# Shaping a minibinder for a YbaK-domain protein

Our target is a YbaK/aminoacyl-tRNA synthetase-associated domain-containing protein from Burkholderiaceae.

Target sequence: MLKLLEKREIPFSCEEHDPVLNMSESGMLTLSVVGARCKNLLLQDKKGHYFLIVTSATKSLDLAGIAEAIGSKRLSFASADTLFALLGIRTGALSPLALVNDEAKSVQLVFDDELGREGCFLFHPLENNASVSLSRSALDTFLRNIDHPASWLPLAARKSD

Starting binder sequence: SRPYSRKELIRIIKRMLRAGAHQSLVDHAASQFNKGKKGDDYLYDLTDDELQNLYEILLMIFN

Backbone model:
């Protein structure tokens, strides 16, 4: 991934860190690179359509609200086997950068519109031991280079349960 | 290729289900596996493949 970003002259900063393999380590990860921490959800519908949903790491969502926003009826989480078959990665490395491996263009990319207020984003570069900081313009350039446009939609936050 | 034994995996999944964060997504993930059963005892009835898939989905929510 990093070599591709360099070859395509896409600006980024990268920080290596310990692999994020468990919940206690994930919450304690401190990075020096700047950017919004994102939640990346691979969802599917009953018709075999796939959706990569990108939102703020702290935002509480529900699948019914996501389904309404994207015009789908019923969503479920994709399996780890489906994730590997589509994107060639394990769950801990899921990010929009993994769409470089979506050769069939079978995954619809959806960003939460509120992320448009962030100057930079933190994504895994197909490995769970590194994080890449991308500006919005760098992200847009990457998505154009891989021919994988994003939809930017308001995703309603789940109110406190 | 899985790093955890069945026993360890069930323990980790129980902790993720009880974390109290992202509860709507967590409950939805659990609903794909619990067959309408309440609590977390259904985990002992899942296959190793089902446990691994539930764990991976929970990682997606918390990662």
């Amino acid at each position: 991934m990093l070599k591709l970003l360099e070859k395509r002259e896409i600006p980024f900063s990268c920080e290596e860190h310990d692999p994020v393999l468990n919940m206690s380590e994930s919450g304690m990860l401190t990075l020096s690179v700047v950017g919004a921490r994102c939640k990346n959800l691979l969802l599917q519908d009953k018709k075999g359509h796939y959706f990569l949903i990108v939102t703020s790491a702290t935002k509480s969502l529900d699948l019914a609200g996501i389904a309404e926003a994207i015009g789908s009826k019923r969503l479920s989480f994709a399996s780890a086997d489906t994730l590997f078959a589509l994107l060639g990665i394990r769950t801990g490395a899921l990010s929009p950068l993994a769409l470089v491996n979506d050769e069939a263009k079978s995954v619809q990319l959806v960003f939460d519109d509120e992320l448009g207020r962030e100057g930079c984003f933190l994504f895994h570069p197909l490995e769970n031991n590194a994080s890449v900081s991308l500006s919005r313009s760098a992200l847009d350039t990457f998505l154009r280079n891989i021919d994988h446009p994003a939809s930017w939609l308001p995703l309603a936050a789940r109110k406190s349960d | 290729s899985r790093p955890y034994s069945r026993k360890e995996l069930i323990r980790i999944i129980k902790r993720m289900l009880r974390a109290g964060a992202h509860q709507s997504l967590v409950d939805h993930a659990a609903s794909q596996f619990n067959k309408g059963k309440k609590g977390d005892d259904y985990l002992y009835d899942l296959t190793d493949d089902e446990l691994q898939n539930l764990y991976e989905i929970l990682l997606m929510i918390f990662n």

Every structure and outcome here comes from computational prediction, with nothing measured at the bench.

## Helices 1 and 4, and the loop after helix 1

We begin in the binder's helix 1, where p.Ala19His is expected to strengthen the complex with the target. Alanine rests against Met23 in a target loop, and so does histidine. The larger ring may cover more of the methionine, although the unchanged partner leaves the reason open. We carry His19 forward.

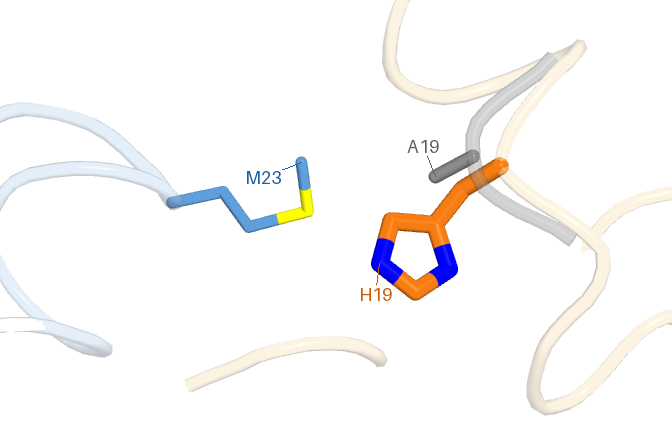
Here is p.Ala19His beside target Met23, with the old side chain gray, the new one orange and the target blue. Only one of the repeated predictions is pictured each time, with dashes for its possible hydrogen bonds; the description keeps to bonds found in a majority of the models.

In helix 4, p.Glu56Leu is likely neutral for binding, relative to the best design so far. Leucine still touches target Ala80 and Thr91, but gives up glutamate's salt bridge to Arg90 and hydrogen bond to Thr91. Perhaps those polar bonds earn little more than it costs to strip water from the charge. We keep Glu56.

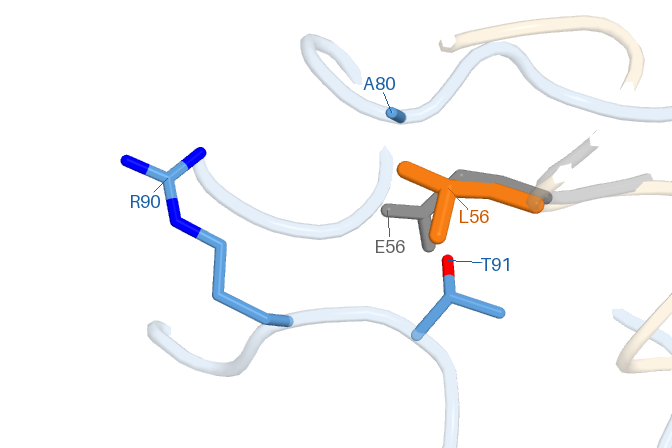
This is p.Glu56Leu with target Ala80, Arg90 and Thr91.

Given p.His22Tyr/p.Met60Tyr, the design is expected to bind less well than the best so far. In the loop after helix 1, binder residue 22 trades its hydrogen bond to target Lys39 for one to the Ala57 backbone, and lies against Lys39, Lys59 and Ser60.

In helix 4, Tyr60 retains methionine's target partners, Leu41, Leu42, Thr91 and Leu94, adds Phe77 and Leu83, and bonds to the Ala78 backbone. So extra contacts need not mean a better fit. We cannot separate the two changes, and keep neither.

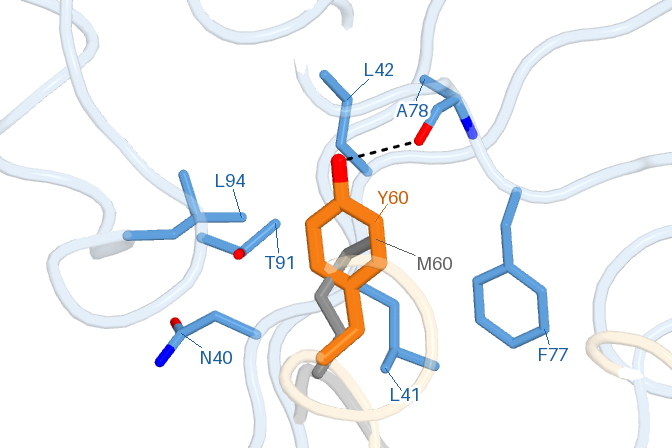
We see p.Met60Tyr among target residues including Leu41, Leu42, Phe77, Ala78 and Leu94.

Back in helix 1, p.His19Ser is expected to leave the complex about as strong as before. Serine also touches target Met23, while binder Ile61 loses its backbone hydrogen bond to target Lys39. A small side chain matching histidine makes size alone a doubtful explanation for the earlier gain. His19 stays.

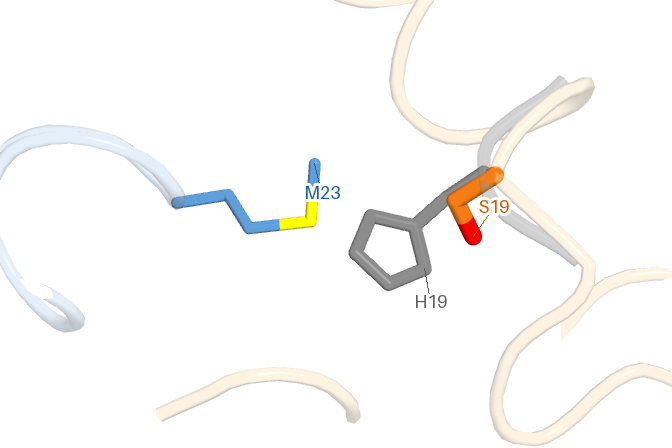
Here p.His19Ser appears next to target Met23.

In helix 4, p.Ile57His is predicted to be detrimental to binding. Both side chains meet target Phe77, but a polar imidazole probably suits that oily ring less well than isoleucine does. Elsewhere, binder Gln32 stops packing against target Ser76 and Phe77, and binder His22 moves its hydrogen bond from target Lys39 to the Ala57 backbone. We retain Ile57.

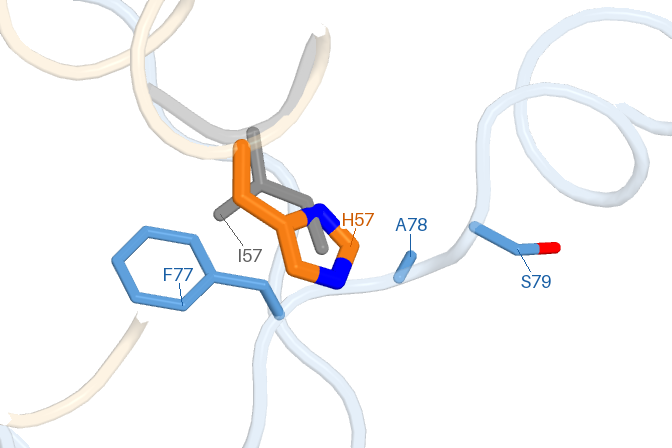
This view shows p.Ile57His with target Phe77, Ala78 and Ser79.

With p.Met60Phe, predicted binding falls far short of the best design so far. Phenylalanine keeps target Leu94 and reaches Leu83 and Gly92, but leaves Thr91 and the strand residues Leu41 and Leu42. Together with the tyrosine design, this suggests that flexible methionine follows a contour that rigid rings fit poorly. Met60 stays.

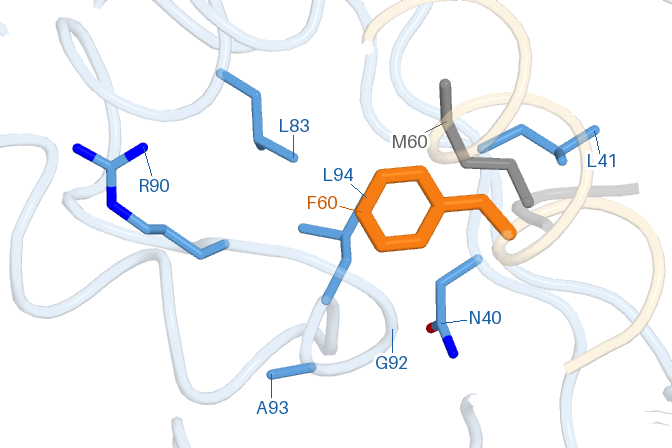
Here is p.Met60Phe amid target residues including Leu41, Leu83, Gly92 and Leu94.

## Helix 2 and its neighbors

Turning to helix 2, note that p.His28Asp is expected to strengthen the complex. Histidine touches target Leu63 and Phe77 and bonds to the Leu75 backbone. Aspartate keeps only Leu63, now adding a hydrogen bond to its backbone.

A short carboxylate is a good acceptor for a backbone NH, which may explain the gain. It comes even though binder Tyr55 and Ile61 lose hydrogen bonds to target Leu21 and Lys39, respectively. Asp28 joins His19.

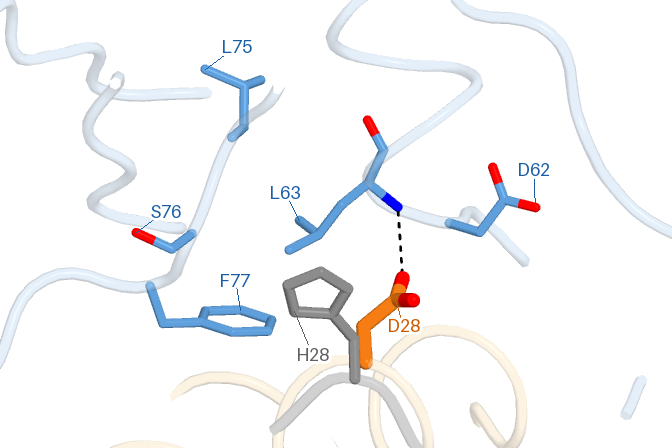
We see p.His28Asp with target Asp62, Leu63, Leu75, Ser76 and Phe77.

On this new background, p.His19Ser is likely neutral for binding. This time serine has no lasting hold on target Met23, and binder Leu25 slips away from target Leu63. Apparently the design can manage without the contact at position 19. We continue with histidine.

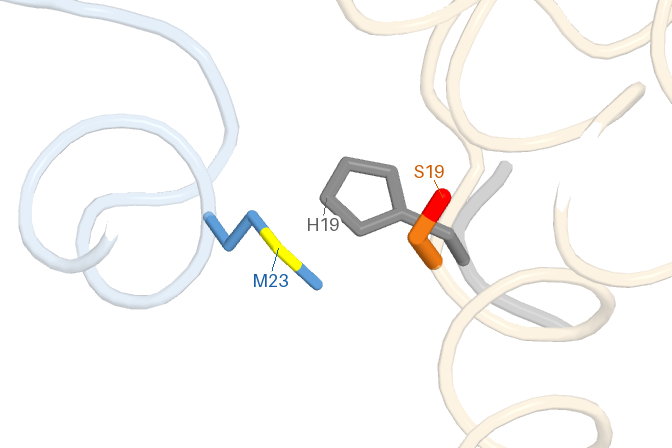
This is p.His19Ser, again shown with target Met23.

Given p.Arg15Gln, also in helix 1, the design is expected to bind about as well as the best so far. Arginine only grazes target Met23, and glutamine finds no stable partner, so there seems to be little to lose in this arrangement. Arg15 remains.

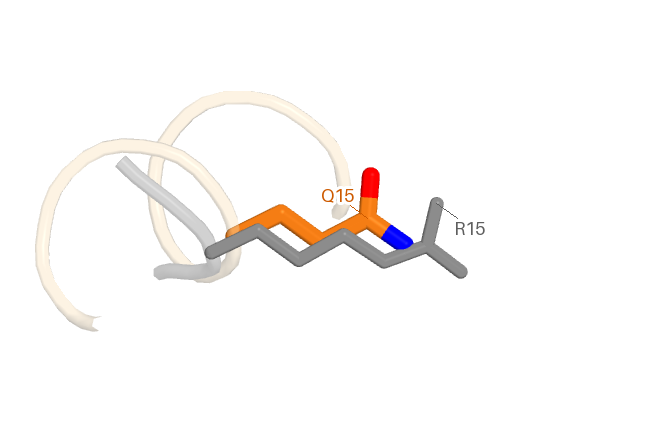
Here is p.Arg15Gln, with no target residue near enough to draw.

In helix 2, p.Leu25Tyr is expected to leave the strength of the complex essentially unchanged. Tyrosine keeps target Lys39, Leu41 and Leu61 but loses Asp62, Leu63 and Phe77. In return it touches Ser60 and bonds to the target backbone at Lys59 and Leu61. The new polar contacts may simply offset the lost packing, and we do not adopt the change.

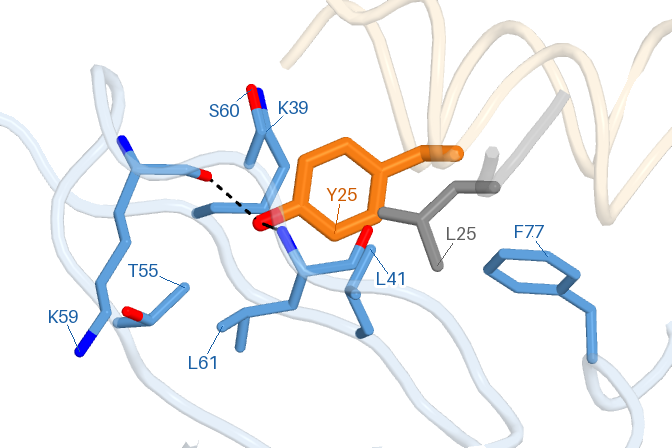
This view shows p.Leu25Tyr with target residues including Lys39, Leu41, Lys59, Ser60 and Leu61.

Over in helix 4, p.Leu59Ala is predicted to be neutral for binding. Leucine leans on target Leu21, whereas alanine merely brushes target Thr91. Since most of the side chain can go, that hydrophobic contact probably bears little load. We leave Leu59 in place.

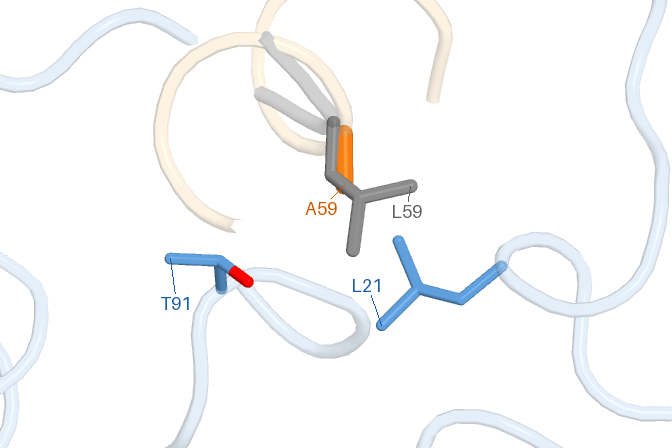
We see p.Leu59Ala with target Leu21 and Thr91.

With p.Ala29Val in helix 2, the design is expected to trail the best so far in binding. Either residue touches target Phe77, but with valine, binder Leu25 loses target Leu63, and binder Glu56 bonds to target Thr91 through its backbone instead of its side chain. The branched side chain may crowd a snug spot and shift the helices. Ala29 stays.

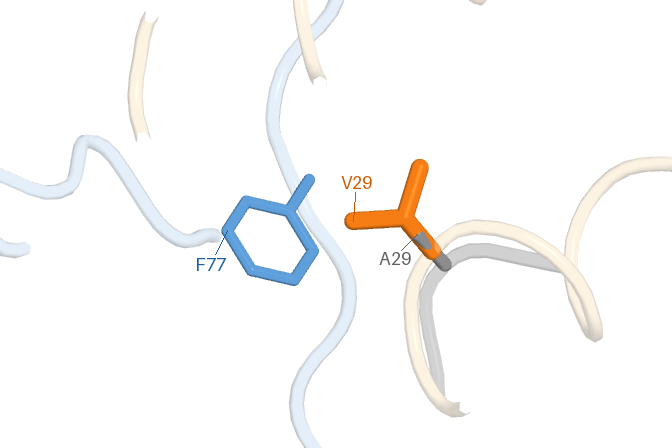
Here p.Ala29Val sits beside target Phe77.

Nearer the start of helix 2, p.Ser24Leu/p.Leu25Glu is expected to strengthen the complex. Binder residue 24 gives up hydrogen bonding to target Asp161. As leucine, it lies along target Ser60, Leu61 and Asp62, with its backbone bonded to Ser60.

Binder Glu25 sheds much of leucine's hydrophobic packing, but forms a salt bridge with target Lys39 and hydrogen bonds to Ser60 and the Leu61 backbone. The backbone of binder Gln23 also bonds to target Ser60. This network plausibly suits the lysine's charge and the loop's available polar groups, though we cannot credit either change alone. Both go forward.

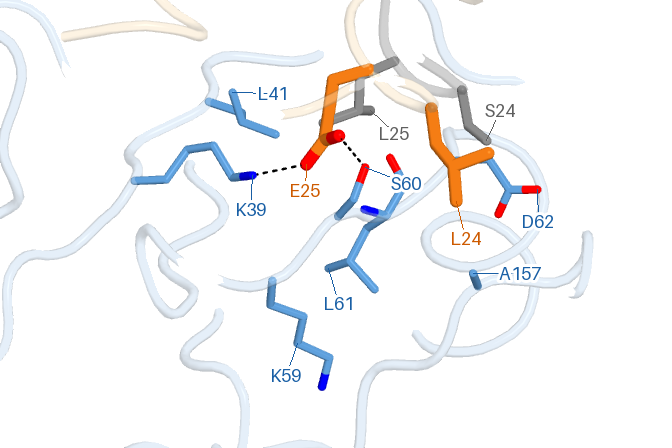
This is p.Ser24Leu/p.Leu25Glu with target residues including Lys39, Ser60, Leu61 and Asp62.

## Along helices 2 and 4

Now take p.Gln32Asn/p.Phe62Trp, which is predicted to be severely detrimental to binding. In helix 2, Gln32 lies against target Ser76 and Phe77 and bonds to the latter's backbone, while the shorter asparagine holds on to nothing.

In helix 4, Phe62 touches target Met23 and bonds through its backbone to Asn22, while the bulkier tryptophan only skims target Gly27 and Arg37. Binder Glu25 also loses its backbone-to-backbone bond with target Leu61. Either change could be responsible, and we drop both.

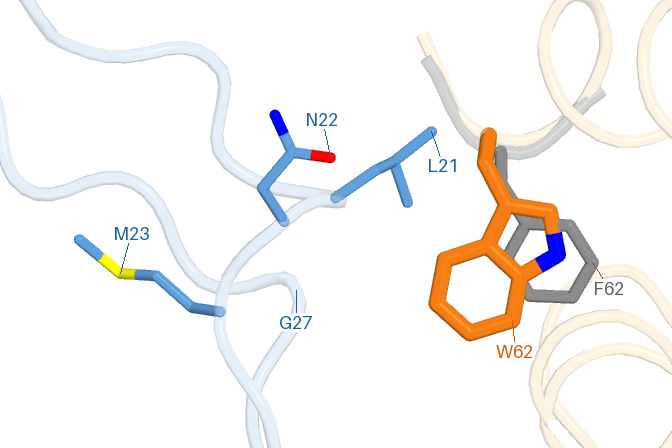
Here is p.Phe62Trp with target Leu21, Asn22, Met23 and Gly27.

Given p.Glu56Met in helix 4, the design is expected to roughly match the best so far in binding. Methionine keeps target Ala80 and meets Arg90, but loses the hydrogen bond to Thr91. Meanwhile, binder Asn53 gains a bond to the target's Ala80 backbone, and binder Met60 loses target Thr91. As with leucine earlier, the charge seems dispensable. Glu56 stays.

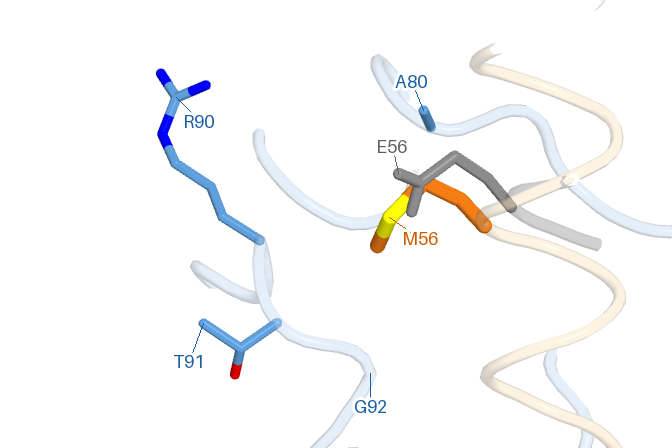
We see p.Glu56Met with target Ala80, Arg90, Thr91 and Gly92.

In helix 2, p.Asp28Val is expected to weaken the complex. Valine touches target Leu63 and Phe77, but its side chain cannot make aspartate's hydrogen bond. Binder Gln23 and Leu24 also lose their backbone bonds to target Ser60. Histidine and valine both reach Phe77 and both trail aspartate, suggesting that the bond to target Leu63 matters more than extra packing. We keep Asp28.

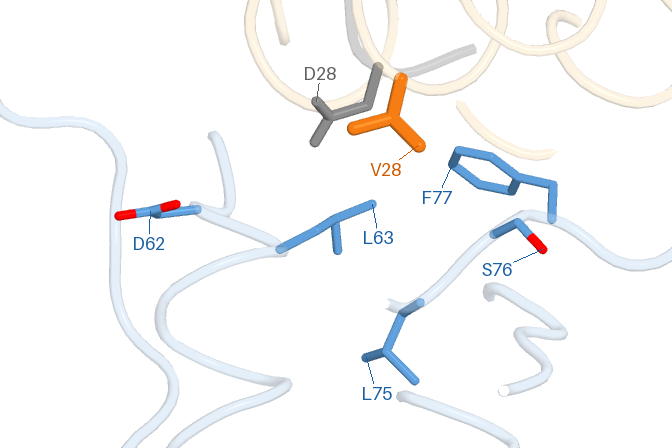
This view shows p.Asp28Val with target Asp62, Leu63, Leu75, Ser76 and Phe77.

## The whole interface

The best design overall carries p.Ala19His/p.Ser24Leu/p.Leu25Glu/p.His28Asp. It is predicted to bind far better than the start, and its interface is modelled with confidence.

Final binder sequence: SRPYSRKELIRIIKRMLRHGAHQLEVDDAASQFNKGKKGDDYLYDLTDDELQNLYEILLMIFN

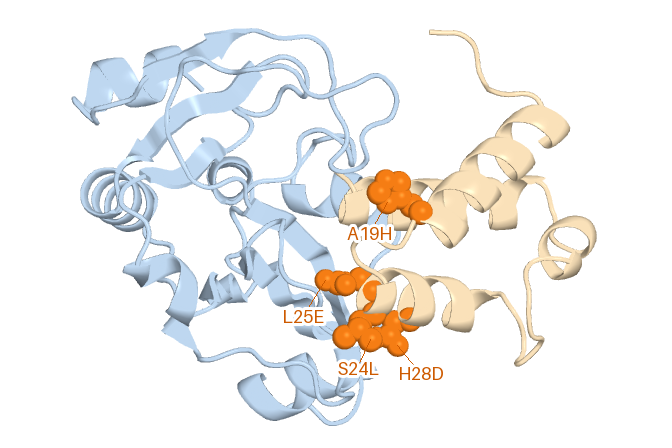
The final complex shows the target in pale blue, the binder in pale orange and the changed side chains as orange spheres.

So what does this target want? In helix 2, the predictions favor well-placed acids: binder Asp28 at the target's Leu63 backbone, and binder Glu25, paired with Leu24, at target Lys39, Ser60 and Leu61.

Next to these they favor closely fitted hydrophobic packing, with flexible binder Met60 against target Leu41, Leu42 and Leu94, and the binder's small Ala29 and nonpolar Ile57 against target Phe77. Binder Gln32 and Phe62 are worth preserving, though they are tested only together.

Binder position 19 prefers histidine to alanine, with serine doing about as well as histidine. Positions 15, 56 and 59 tolerate the changes tried, although Arg15 forms a salt bridge with the target's Glu25 in the final model and could matter more there.

In the binder, the predictions argue against an aromatic ring at 60, histidine at 57, valine at 28 or 29, and shortening 32 while enlarging 62.